# Reading side-chain changes in a minibinder against a phage protein

Target, a phage protein: MKVNYETGFQLGVMEARLKKMRKQRDEYKKQQDELIVDIAKLRERNEELEKKASAWDRHCKSVEKDLINEFGNDDERVKFGMELNKKIFMEEDTNE

Starting minibinder: SRRFEQYLARGERIIEQAYGDAMAEVREKNANSEEKALIAMIFHKRAEVFTLIFARDLAREEGEEAAREKIRELMRLTRRRVREILQ

Co-folded model of the target and the binder:
């Protein structure tokens, strides 16, 4: 009979180890794939937030220019309007 | 009163100018629904700033009830234009 019981045992141990290592590799690959998807979503959200922040900054400068055009650069309504602009932005979801 | 009508007309002019700017941006960007929502929100806040300033000035000159009426009329116009931006 051809098989040495000790050699057959060593082959079984090596097979079990390979199976375990393949499972670990597959788990890490799954985690990597999930992280790649999460990173893409976070990048997309970050780009959207930067776009909105930039648009808001341009808006605030435009409001100040409009206030100065309407009332004059030394009129107290320019400062008052800019303060209203900030307050309204902080409470904006209540306006309908 | 003549003062009420002057402040109302001034507020309406500002709102219509802001609406024109918003619609020009929508057309220039070929804005999608999300971009239109942002443009409409910014338009609404811009209109509200001026509405509150003019209402405060009117309240000082002709009383709180005149100011509330002006706020209602200008914000009604603003909401109508918001709906048009979103379409």
């Amino acid at each position: 009979m051809k098989v040495n019981y000790e050699t057959g045992f060593q082959l079984g141990v090596m097979e079990a180890r390979l199976k375990k290592m393949r499972k670990q590799r597959d788990e890490y690959k799954k985690q990597q794939d999930e992280l790649i998807v999460d990173i893409a979503k976070l990048r997309e959200r970050n780009e959207e937030l930067e776009k909105k922040a930039s648009a808001w900054d341009r808006h605030c400068k435009s409001v100040e220019k409009d206030l100065i055009n309407e009332f004059g650069n030394d009129d107290e309504r320019v400062k008052f309007g800019m303060e209203l602009n900030k307050k309204i932005f902080m409470e904006e979801d209540t306006n309908e | 009163s003549r003062r009420f009508e002057q402040y109302l007309a001034r507020g309406e002019r500002i709102i219509e100018q802001a609406y024109g700017d918003a619609m020009a941006e929508v057309r220039e960007k070929n804005a999608n629904s999300e971009e239109k929502a942002l443009i409409a929100m910014i338009f609404h806040k811009r209109a509200e700033v001026f509405t509150l300033i003019f209402a405060r000035d009117l309240a000082r000159e002709e009383g709180e009830e005149a100011a509330r009426e002006k706020i209602r009329e200008l914000m009604r116009l603003t909401r109508r234009r918001v709906r048009e931006i979103l379409q």

All structures and binding outcomes described here come from computation, and none has been measured.

## The surface around target H59 and E92

What happens when the starting binder receives M to K at position 41?

Result: Predicted binding is about the same, so the starting sequence remains the working design. Binder M41 only grazes target E92, whereas lysine rests against it and forms a salt bridge. The added charge pair brings no evident benefit, perhaps because both partners are already well served by water.

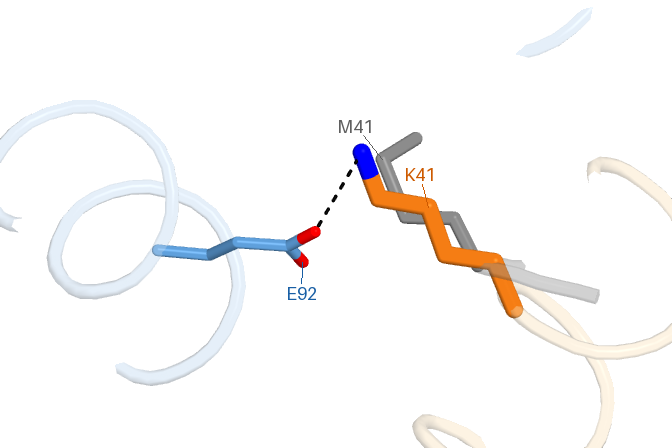
M to K at position 41 beside target E92, with the old side chain in gray, the new one in orange and target residues in blue. Here and below, any dashes link polar atoms that lie close in one sampled model; only those that persist from model to model count as bonds in the text.

How does I to F at binder position 42 fare?

Result: This mutant is predicted to bind more tightly and becomes the working design. Isoleucine touches only target H59, while phenylalanine also reaches A55 and W56. The broader ring probably covers this partly aromatic patch better, enough to outweigh contacts lost elsewhere with target E70, G81 and E92.

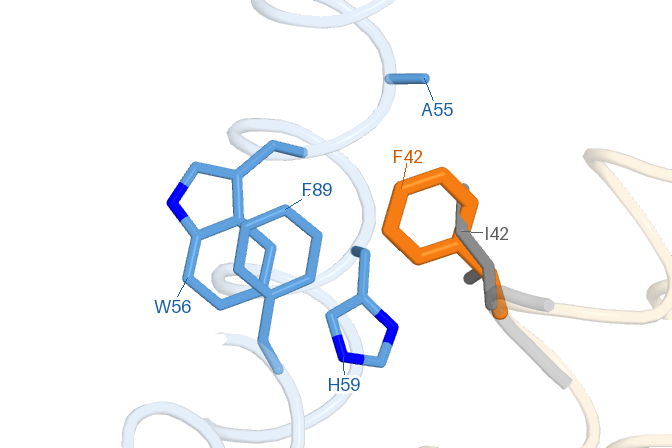
I to F at position 42, with target A55, W56, H59 and F89.

## The stretch from target D66 to F80

What does R to F at binder position 56 do?

Result: It causes a large predicted loss, and arginine stays. Binder R56 forms a salt bridge with target E76 and lies against F80, although it is near the positive R77. Phenylalanine touches all three but cannot pair with a charge, and the binder adopts a different pose. The salt bridge may help hold the binder in register.

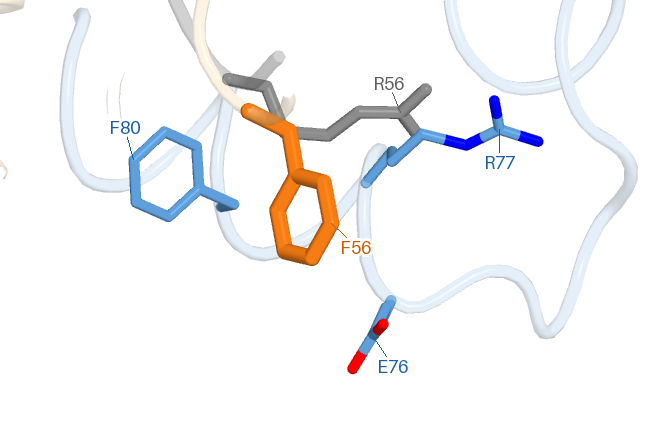
R to F at position 56, with the old binder overlaid on the new pose beside target E76, R77 and F80.

On the binder's first helix, what follows from I to F at position 14?

Result: The mutant is predicted to bind more weakly and is set aside. Isoleucine sits against target E70, while phenylalanine meets D66 instead. A large ring with no polar group may be a poor neighbour for that carboxylate.

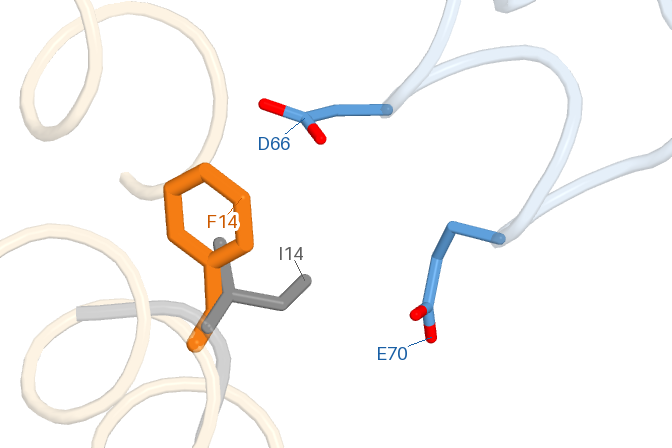
I to F at position 14, with target D66 and E70.

## The middle of the binder's second helix

What is the effect of K to W at position 45?

Result: The change gives a predicted loss and is not kept. Binder K45 touches target F89 and forms a salt bridge with E92. Tryptophan gives up the bridge and spreads across target W56, I88, F89 and E92. Its rigid double ring may be too bulky to settle comfortably here, however many residues it touches.

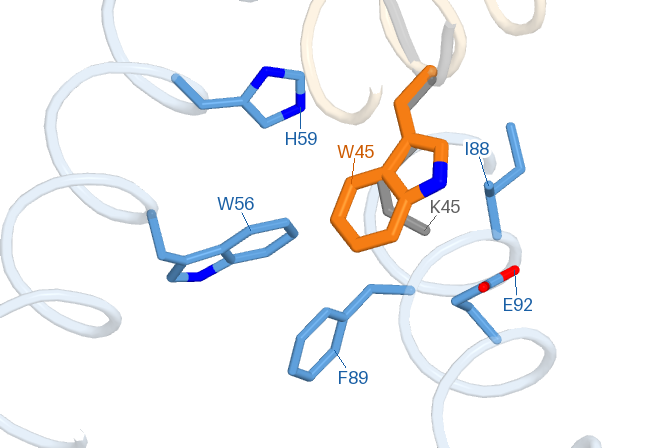
K to W at position 45, with target W56, H59, I88, F89 and E92.

How does the design respond to F to A at position 50?

Result: Predicted binding hardly moves, and the working design keeps phenylalanine. The ring contacts target D66, L67, E70 and F71, while alanine makes no lasting contact. Neighbours may compensate, since binder R10, I14 and R46 gain packing against target E70, D66 and S62, respectively.

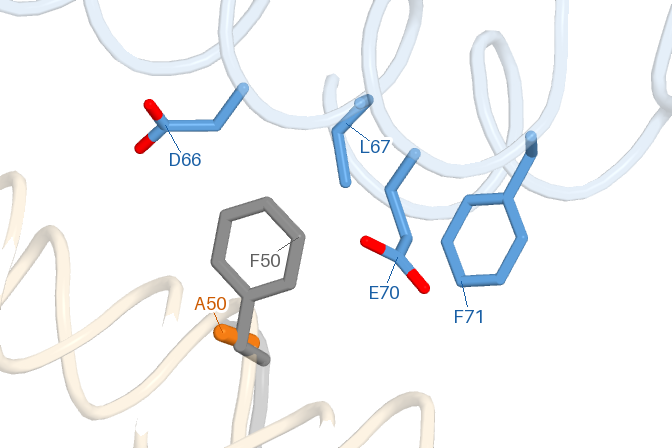
F to A at position 50, with target D66, L67, E70 and F71.

## The first helix opposite target D66 and E70

What comes of R to W at binder position 10?

Result: There is no clear predicted gain or loss, so arginine remains. Its salt bridge with target E70 gives way to a hydrogen bond from tryptophan, which also lies against E70 and F71. The two ways of engaging this spot appear roughly equivalent.

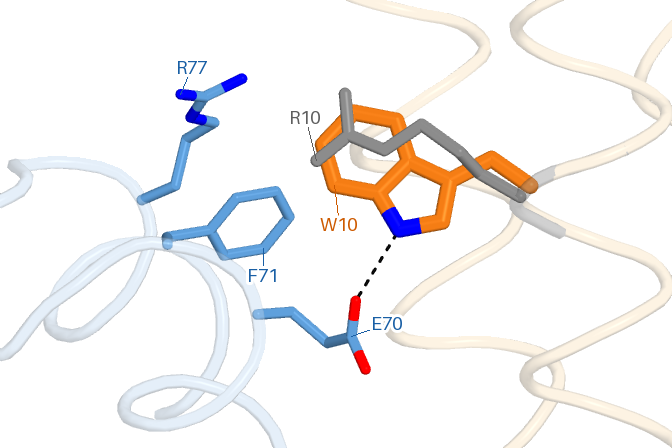
R to W at position 10, with target E70, F71 and R77.

And what of I to Y at position 14?

Result: This mutant is predicted to bind about as well as the working design, which keeps isoleucine. Like phenylalanine, tyrosine leaves target E70 for D66, but it also forms a hydrogen bond to D66. Its hydroxyl may be what makes a ring acceptable here, although a new hydrogen bond from binder R46 to target S62 could also contribute.

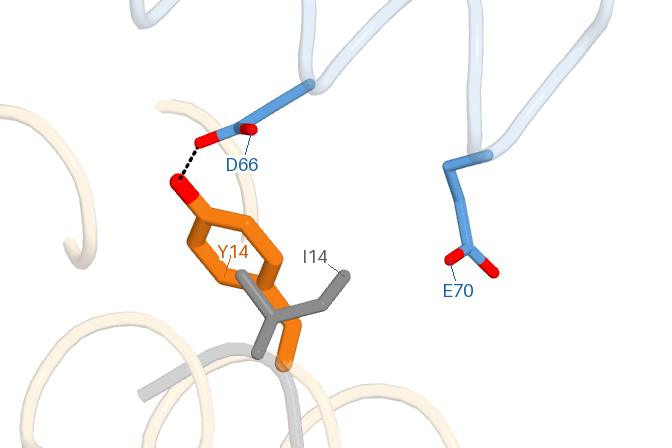
I to Y at position 14, with target D66 and E70.

## Packing near target I88 and F71

What happens with K to I at binder position 45?

Result: A predicted gain follows, and the change enters the working design. The salt bridge with target E92 disappears, but isoleucine keeps the contact with F89 and adds H59, N85 and I88. Binder V49 also picks up target L84. Taken with the tryptophan mutant, this suggests a site suited to a compact hydrophobic side chain.

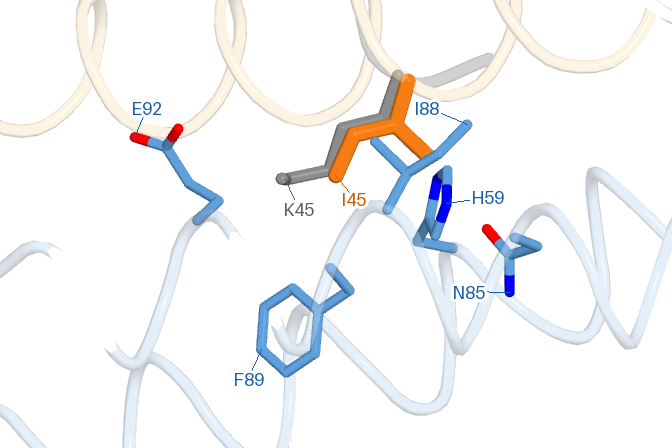
K to I at position 45, with target H59, N85, I88, F89 and E92.

How do I to V at position 14 and F to Q at position 54 fare together?

Result: The pair leaves predicted binding essentially unchanged, and neither change is kept. Valine touches target E70 as isoleucine does, while glutamine loses the ring's contacts with target E70 and F71. Binder R10 gains a hydrogen bond to the backbone of target E70, which may offset some lost packing. The effects of the two changes cannot be separated.

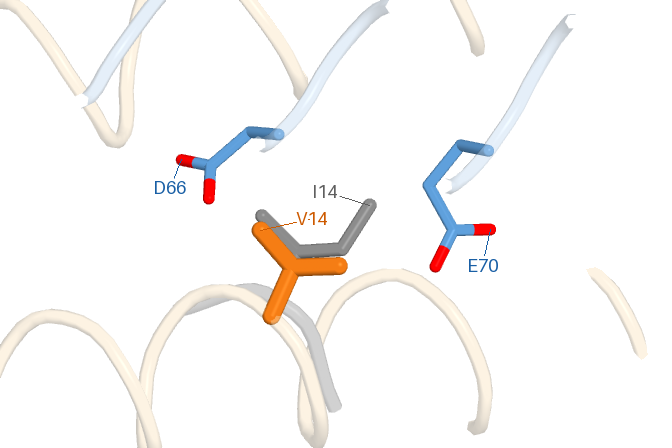
I to V at position 14, with target D66 and E70.

## The margins of the interface

What does K to R at binder position 29 do?

Result: The prediction stays level, and lysine is retained. Either side chain places a positive charge near target R58, so any repulsion there presumably persists.

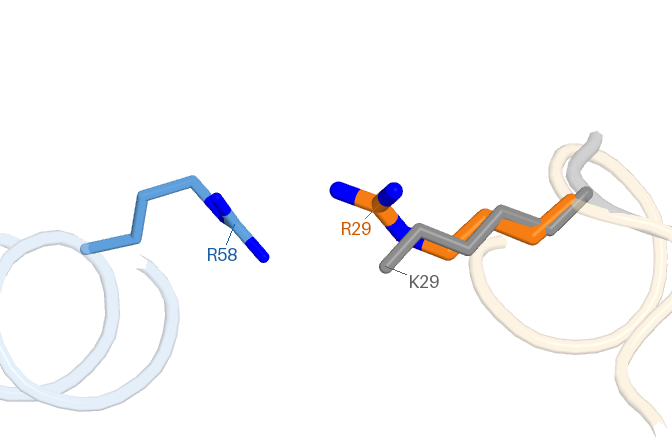
K to R at position 29, with target R58.

What follows from T to I at position 51?

Result: Binding is predicted to be much the same, and threonine stays. Although this position lies on the binder's second helix, neither residue makes a sustained contact with the target, so the added hydrophobic surface probably has nothing to engage across the interface.

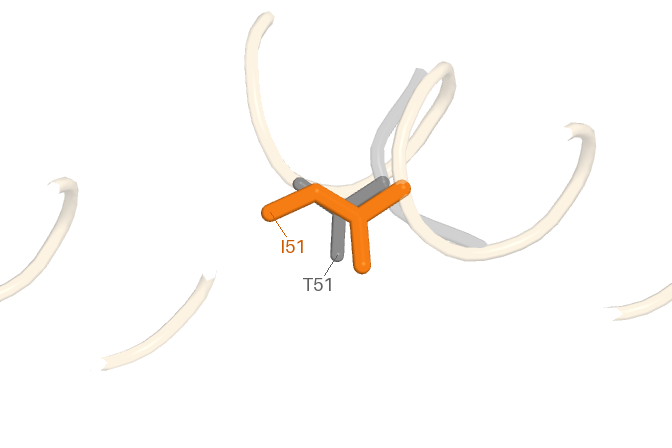
T to I at position 51, with no target residue near enough to be drawn.

## Along the binder's second helix

What is the effect of F to V at position 42?

Result: The mutant is predicted to bind far more weakly, so phenylalanine remains. In the working design its ring spans target A55, W56, H59 and F89, whereas valine reaches only H59. Both valine and the original isoleucine seem too short to cover this patch.

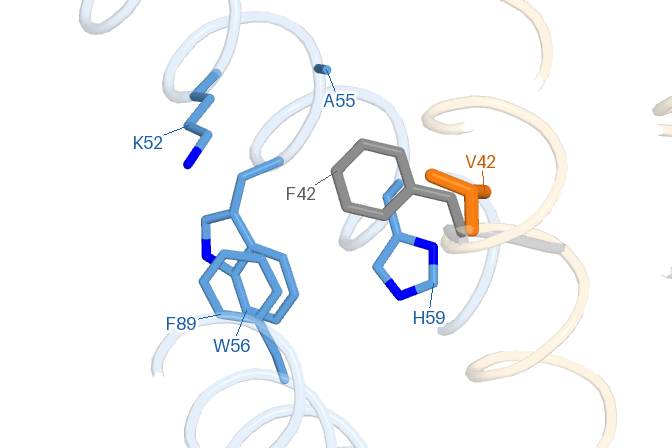
F to V at position 42, with target K52, A55, W56, H59 and F89.

What happens when I to V at position 45 is combined with F to Y at position 50?

Result: Little changes in predicted binding, and the working design stands. Valine keeps target H59, N85 and I88 but no longer reaches F89. Tyrosine still lies against target L67, E70 and F71, and it adds hydrogen bonds to the backbone of D66 and L67. Both changes may be neutral, or their effects may cancel.

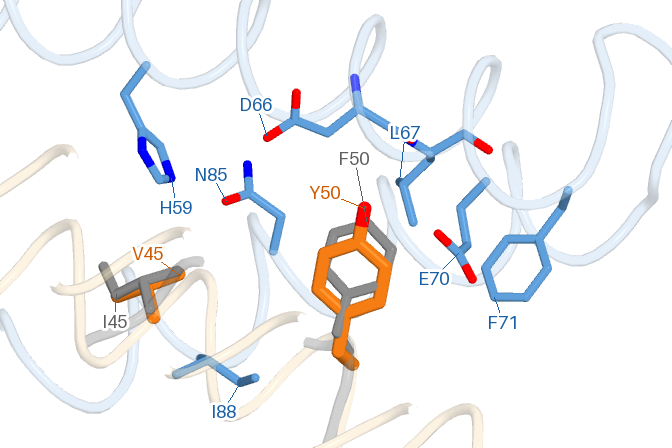
I to V at position 45 and F to Y at position 50, with target H59, D66, L67, E70, F71, N85 and I88.

How does the design respond to E to D at position 34 together with R to K at position 60?

Result: The outcome is a large predicted loss, and both changes are dropped. Binder E34 sits near the similarly charged target E48, and binder R60 only brushes target E76. Neither replacement holds a contact with the target. The pose shifts, and target E70 loses both its salt bridge with binder R13 and its packing with binder F54. The sparse contacts at the changed positions do not explain so large an effect, and neither change can be singled out.

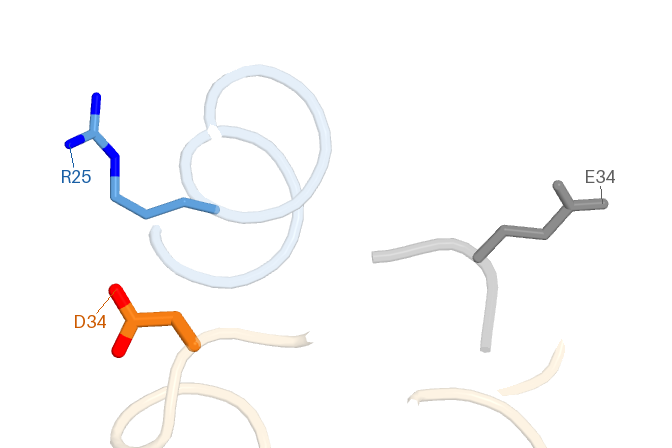
E to D at position 34, with the old binder overlaid on the new pose and target R25 drawn.

What comes of pairing M to K at position 41 with R to K at position 46?

Result: This mutant is predicted to bind more tightly, and both changes join the working design. Binder K41 keeps methionine's contact with target F89, adds E92, and forms salt bridges with D93 and E96. Binder K46 preserves arginine's packing on target V63 and its salt bridge with D66, while adding a hydrogen bond to S62. The new polar contacts plausibly help, but the credit cannot be divided. Lysine at position 41 makes no clear difference in the starting design, and lysine at position 46 is never tested alone.

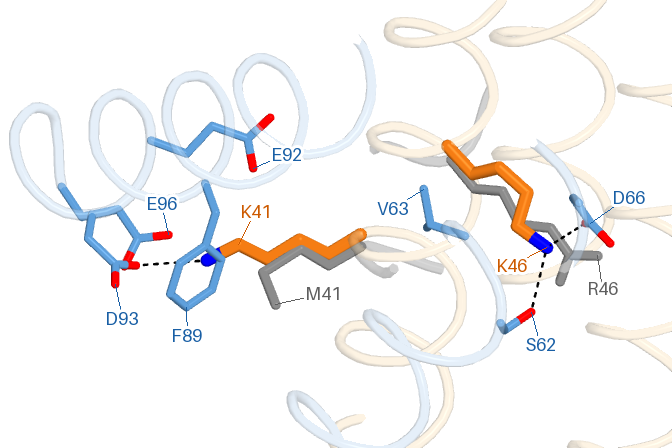
M to K at position 41 and R to K at position 46, with target S62, V63, D66, F89, E92, D93 and E96.

## The interface as a whole

The best design overall carries M to K at position 41, I to F at position 42, K to I at position 45 and R to K at position 46. It shows a large predicted gain over the start, and its interface is modelled with confidence.

Its sequence: SRRFEQYLARGERIIEQAYGDAMAEVREKNANSEEKALIAKFFHIKAEVFTLIFARDLAREEGEEAAREKIRELMRLTRRRVREILQ

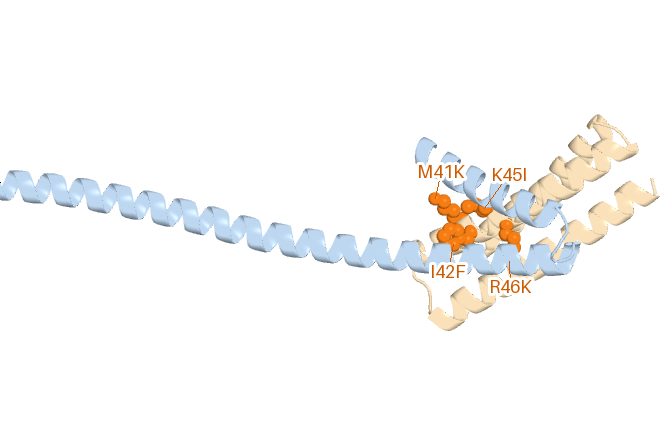
The whole final complex, with the target in pale blue, the binder in pale orange and side chains that differ from the start as orange spheres.

The predictions favor a binder whose second helix carries most of the interface. They prefer phenylalanine at position 42, against target A55, W56, H59 and F89, and a compact hydrophobic residue such as isoleucine at position 45. Binder V49, L52 and I53 extend this nonpolar face, though they are never varied.

Around that core, the favored design matches the target's charges. Binder K41 pairs with target D93 and E96, binder K46 with target D66, binder R56 with target E76, and the unvaried binder D57 with target R77. Positions 10 and 50 accept quite different side chains, and the changes tried at 29 and 51 make little difference.

The predictions argue against a short branched residue at position 42, tryptophan at 45, phenylalanine at 14 or 56, and shortening the side chains at 34 and 60 together.